The target was the retrovirus-related Pol polyprotein from transposon TNT 1-94, from Pentapetalae.

Target sequence: MAEENKFLHTPVPKFDGYYEHWAMLMENLIRSKELWQLIEQGVTVAPPNATAEQQQAAEASKLKDLKVKNYIFQSIERSILETILVRDTSKDIWDAMRRKYQGSTKVKRAHLQALKREFEVLAMKESEYVDEYFARTLAIANRMSAQGERLQEVAVVEKILRVV

Starting minibinder sequence: PSYAEKQEHVDEFKRTVGQLKEGLIKYVRKGQVTESMVEAALRKIRQKMRRKIRKLGLEGDQREELVRFHREVARELRRAVREYLAANS

All structures and changes in binding were predicted by computation, not measured.

With methionine in place of binder Tyr27, predicted affinity fell. The tyrosine, on helix 1, had rested against target Phe134, Ala135 and Leu138, whereas the methionine candidate could not be placed reliably on the target. A flexible chain may cover this hydrophobic patch less well than a broad ring.

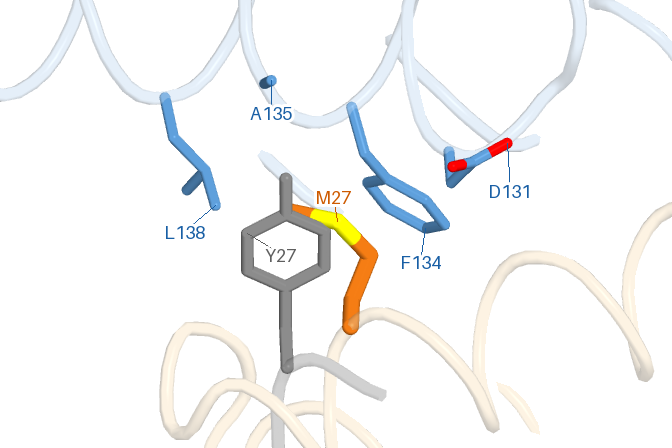
Methionine (orange) in place of binder Tyr27 (gray), with target Asp131, Phe134, Ala135 and Leu138 in blue. Here and below, any dashes link polar atoms that lie close in one sampled model; the text follows the consensus of the predictions, so the two can differ.

Tyrosine in place of Leu20, also on binder helix 1, was expected to reduce affinity. Leucine had sat among target Val130, Phe134, Val163 and Val164. The candidate's binding geometry was uncertain, but such nonpolar surroundings would plausibly offer a hydroxyl group no hydrogen-bond partner.

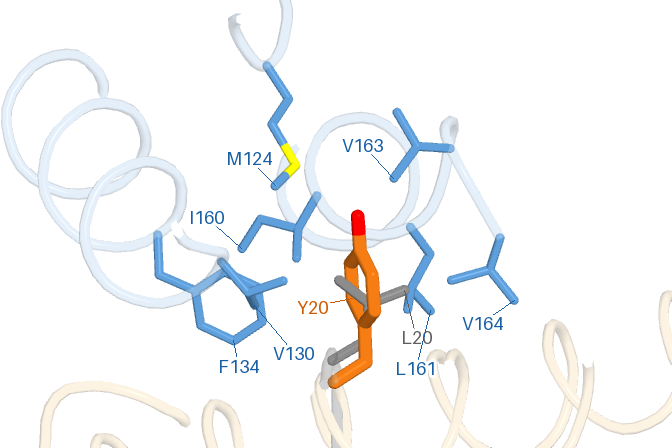
Tyrosine in place of binder Leu20, near target Val130, Phe134, Val163 and Val164.

Isoleucine in place of Ala40, on binder helix 2, improved predicted binding. Alanine had reached only target Val157; isoleucine kept that contact and extended to Glu153 and Val154. The larger, branched side chain probably filled space that a methyl group left open. This candidate became the parent, the design on which further substitutions were made.

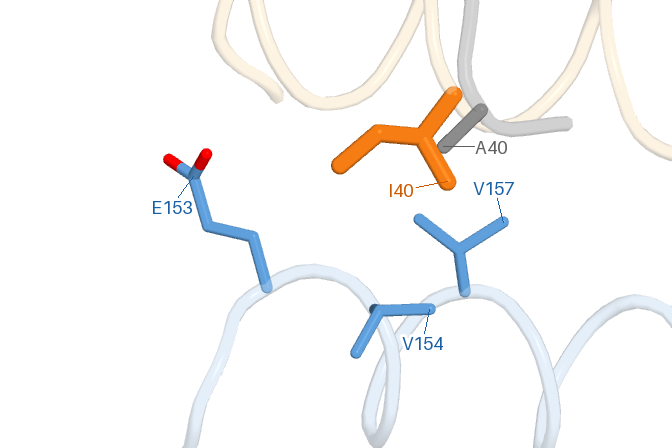
Isoleucine in place of binder Ala40, with target Glu153, Val154 and Val157.

Serine in place of binder Leu20, together with tyrosine in place of Ile40, decreased predicted affinity. In the parent, Leu20 touched target Phe134 and Val163, while Ile40 met target Glu153, Val154 and Val157. No dependable arrangement emerged for the candidate. Serine may have removed hydrophobic contact and tyrosine may have crowded its site, but their effects could not be separated.

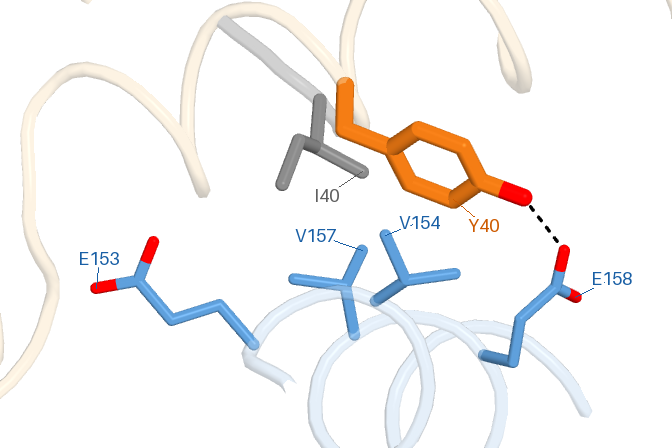
Tyrosine in place of binder Ile40, beside target Glu153, Val154, Val157 and Glu158.

A candidate with aspartate in place of Gly23 and valine in place of Met49 was predicted to destabilize the complex. Binder Gly23, on helix 1, had only grazed target Phe134, and binder Met49, on helix 2, had made no consistent contact. The new contacts could not be assigned. Repulsion between the aspartate and target Asp131 was one possible cause; valine's weaker preference for helices was another.

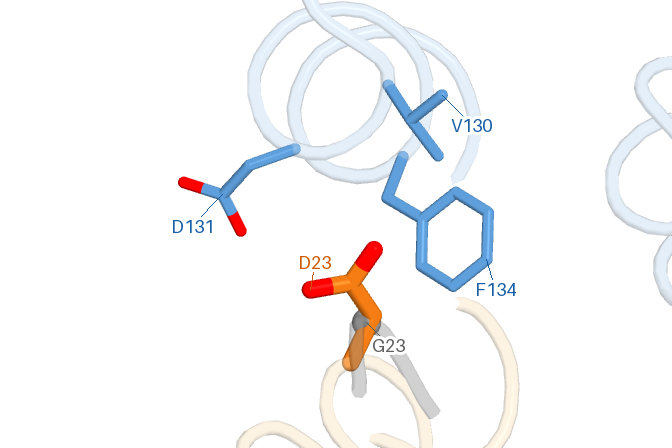
Aspartate in place of binder Gly23, with target Val130, Asp131 and Phe134.

Predicted binding was essentially unchanged with phenylalanine in place of binder Ala41. This helix 2 alanine had scarcely reached target Val157 and Leu161, and the ring lay against both. The contacts did not explain why the added packing brought no benefit, and the parent kept alanine.

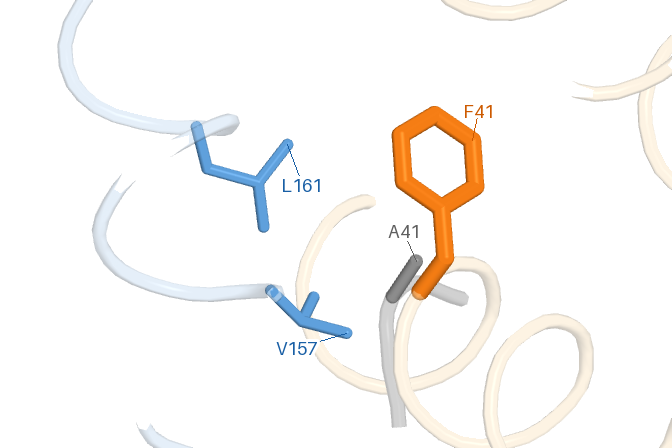
Phenylalanine in place of binder Ala41, next to target Val157 and Leu161.

With threonine in place of binder Leu20 and tyrosine in place of Met37, predicted affinity fell. Leucine had contacted target Phe134 and Val163, and the helix 2 methionine had lain across target Glu153, Val156 and Val157. How the candidate sat on the target was unclear. Either a smaller, polar residue at position 20 or a rigid ring at position 37 could have disturbed this largely nonpolar packing.

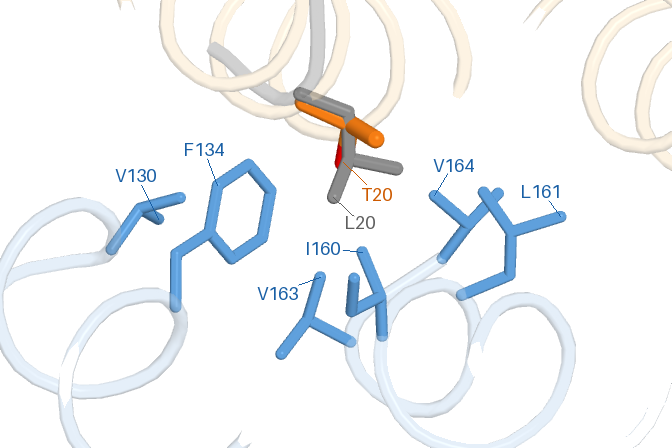
Threonine in place of binder Leu20, among target Val130, Phe134, Ile160, Leu161, Val163 and Val164.

Phenylalanine in place of binder Leu20 left predicted affinity about the same. The ring preserved leucine's contacts with target Phe134 and Val163 and added Val130, Ile160, Leu161 and Val164, yet the wider reach gave no advantage, so leucine stayed. Since a ring was tolerated here, the earlier loss with tyrosine probably reflected its hydroxyl more than its bulk.

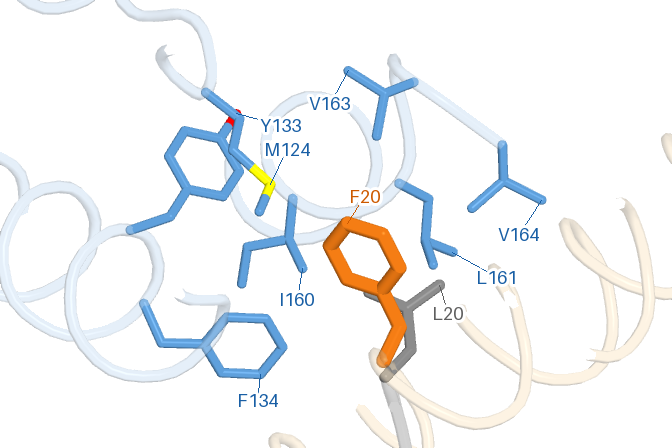
Phenylalanine in place of binder Leu20, with target Phe134, Ile160, Leu161, Val163 and Val164.

Serine in place of binder Tyr27, combined with arginine in place of Met37, sharply reduced predicted binding. In the parent, tyrosine lay against target Phe134 and Leu138 and hydrogen-bonded to the backbone of Asp131, while methionine covered target Glu153, Val156 and Val157. The candidate had no well-defined binding mode. Losing the ring and bringing a charge next to valines may both have been costly, despite the nearby glutamate.

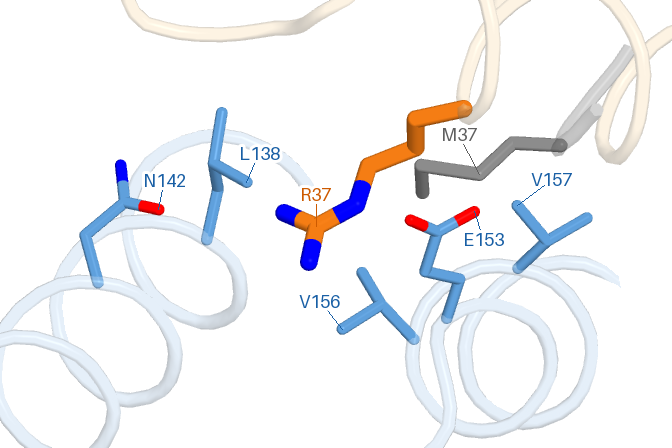
Arginine in place of binder Met37, near target Leu138, Asn142, Glu153, Val156 and Val157.

Predicted affinity rose with serine in place of binder Gly23 and arginine in place of Lys44. Where glycine had merely brushed target Phe134, serine packed against it and formed a hydrogen bond to target Asp131. Arginine, on helix 2, reproduced lysine's packing against target Glu158 and Leu161 and its salt bridge to Glu158. Binder Val33, in the loop, also gained contact with target Phe134. The new interactions suggested serine as the larger contributor, although neither substitution was tested alone. Both were carried forward in the new parent.

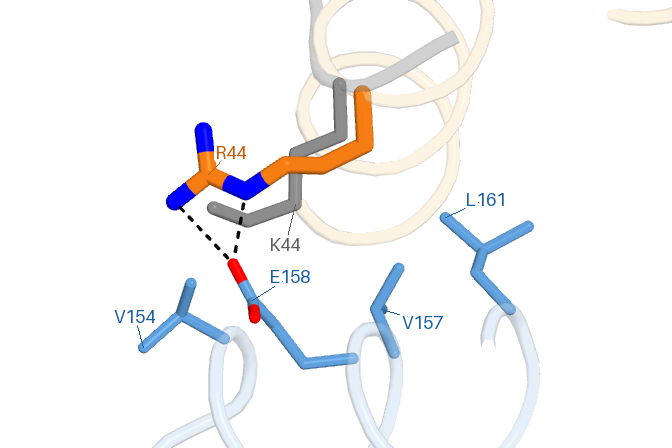
Arginine in place of binder Lys44, with target Val154, Val157, Glu158 and Leu161.

Threonine in place of binder Arg44 made no appreciable difference to predicted binding. The shorter side chain still touched target Leu161 but lost both the packing and the salt bridge with Glu158. That ion pair apparently contributed little, as is common where water competes for the charges. The parent retained arginine.

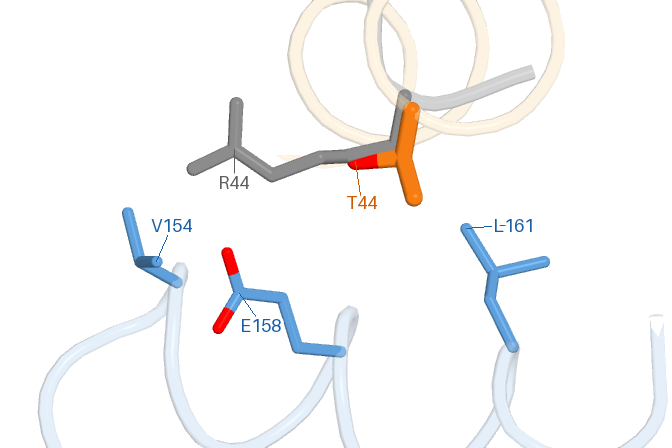
Threonine in place of binder Arg44, beside target Val154, Glu158 and Leu161.

Phenylalanine in place of Leu24, on binder helix 1, was expected to enhance affinity greatly. Leucine had contacted only target Phe134, whereas phenylalanine also reached Ile160. The ring likely filled a hydrophobic space between these residues, perhaps with favorable aromatic packing against Phe134. This candidate became the parent.

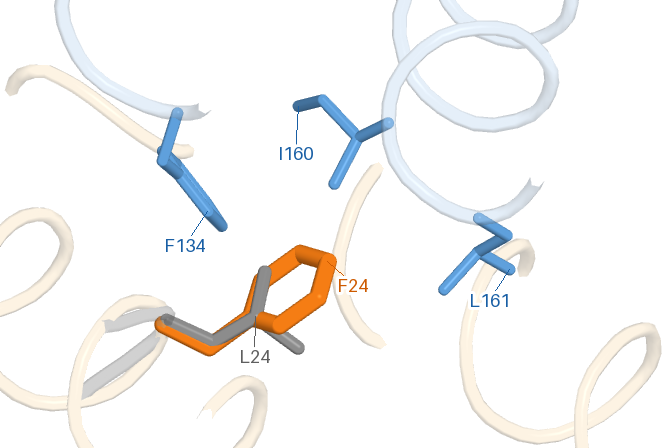
Phenylalanine in place of binder Leu24, with target Phe134, Ile160 and Leu161.

With glutamate in place of binder Arg44, predicted affinity held roughly steady. Packing against target Glu158 and Leu161 persisted, but the salt bridge gave way to a negative charge close to Glu158. Tolerance of this reversal reinforced the inference that charge mattered little at position 44. The substitution was not kept.

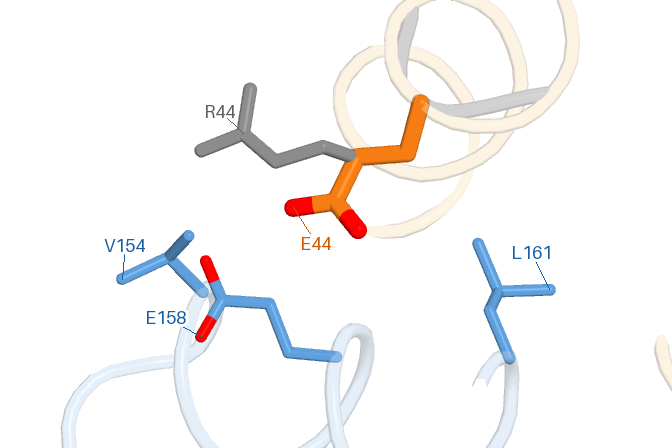
Glutamate in place of binder Arg44, near target Val154, Glu158 and Leu161.

Isoleucine in place of binder Leu42, with tyrosine in place of Arg44, was predicted neither to stabilize nor to destabilize the complex appreciably. Position 42, on helix 2, made no lasting target contact with either side chain. Tyrosine gave up the salt bridge but lay against target Val154 as well as Glu158 and Leu161. The result fitted a permissive position 44, and the parent was retained.

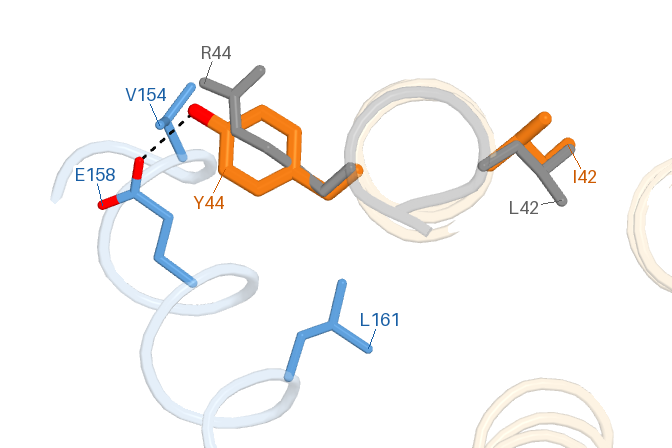
Tyrosine in place of binder Arg44 and isoleucine in place of Leu42, with target Val154, Glu158 and Leu161.

Phenylalanine in place of binder Tyr27, paired with threonine in place of Ile40, decreased predicted affinity. Phenylalanine maintained tyrosine's contacts with target Phe134, Ala135 and Leu138. Threonine kept target Val154 and Val157 but lost isoleucine's contact with Glu153. The smaller, more polar residue at position 40 seemed the likelier cause, although a role for the missing tyrosine hydroxyl could not be excluded. Neither substitution was adopted.

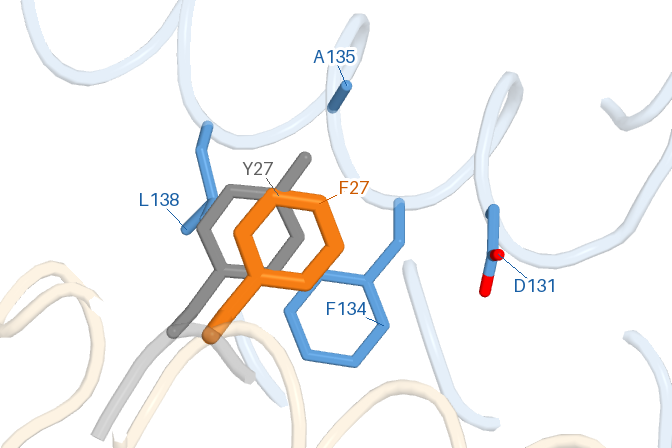
Phenylalanine in place of binder Tyr27, with target Asp131, Phe134, Ala135 and Leu138.

The best design overall carried serine in place of Gly23, phenylalanine in place of Leu24, isoleucine in place of Ala40 and arginine in place of Lys44. Its predicted affinity was far higher than that of the starting binder, and its interface was modelled with confidence.

Final sequence: PSYAEKQEHVDEFKRTVGQLKESFIKYVRKGQVTESMVEIALRRIRQKMRRKIRKLGLEGDQREELVRFHREVARELRRAVREYLAANS

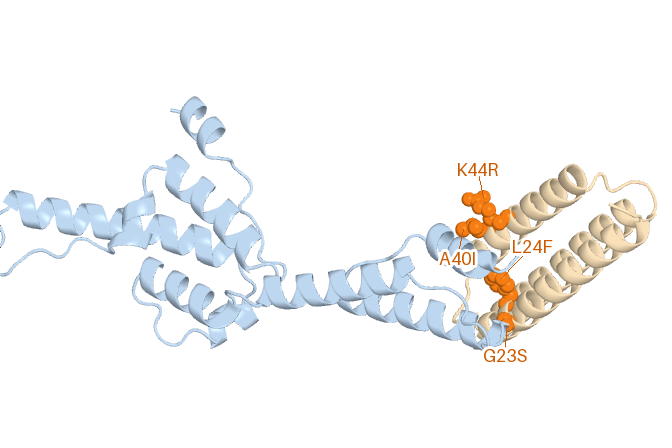
The whole final complex, with the target in pale blue, the binder in pale orange and the side chains that differ from the start as orange spheres.

Taken together, the predictions favored hydrophobic coverage of the target around Phe134 and from Val154 to Val164. The clearest preferences in the binder were phenylalanine at position 24, isoleucine over alanine at 40, tyrosine over methionine at 27, and a large nonpolar residue, leucine or phenylalanine, at 20. Binder Phe13, Thr16, Val17, Met37, Ile45 and Lys48 extended this packing. Polar contacts accompanied it, from binder Ser23 and Lys26 to target Asp131, and from binder Thr34 and Ser36 to target Glu153. Binder position 44 accepted varied sizes and charges, and extra bulk at 41 added nothing evident. The predictions disfavored tyrosine at 20 and, on the weaker evidence of paired substitutions, small polar residues at 20, 27 or 40, aspartate at 23, tyrosine at 37 or 40, and arginine at 37.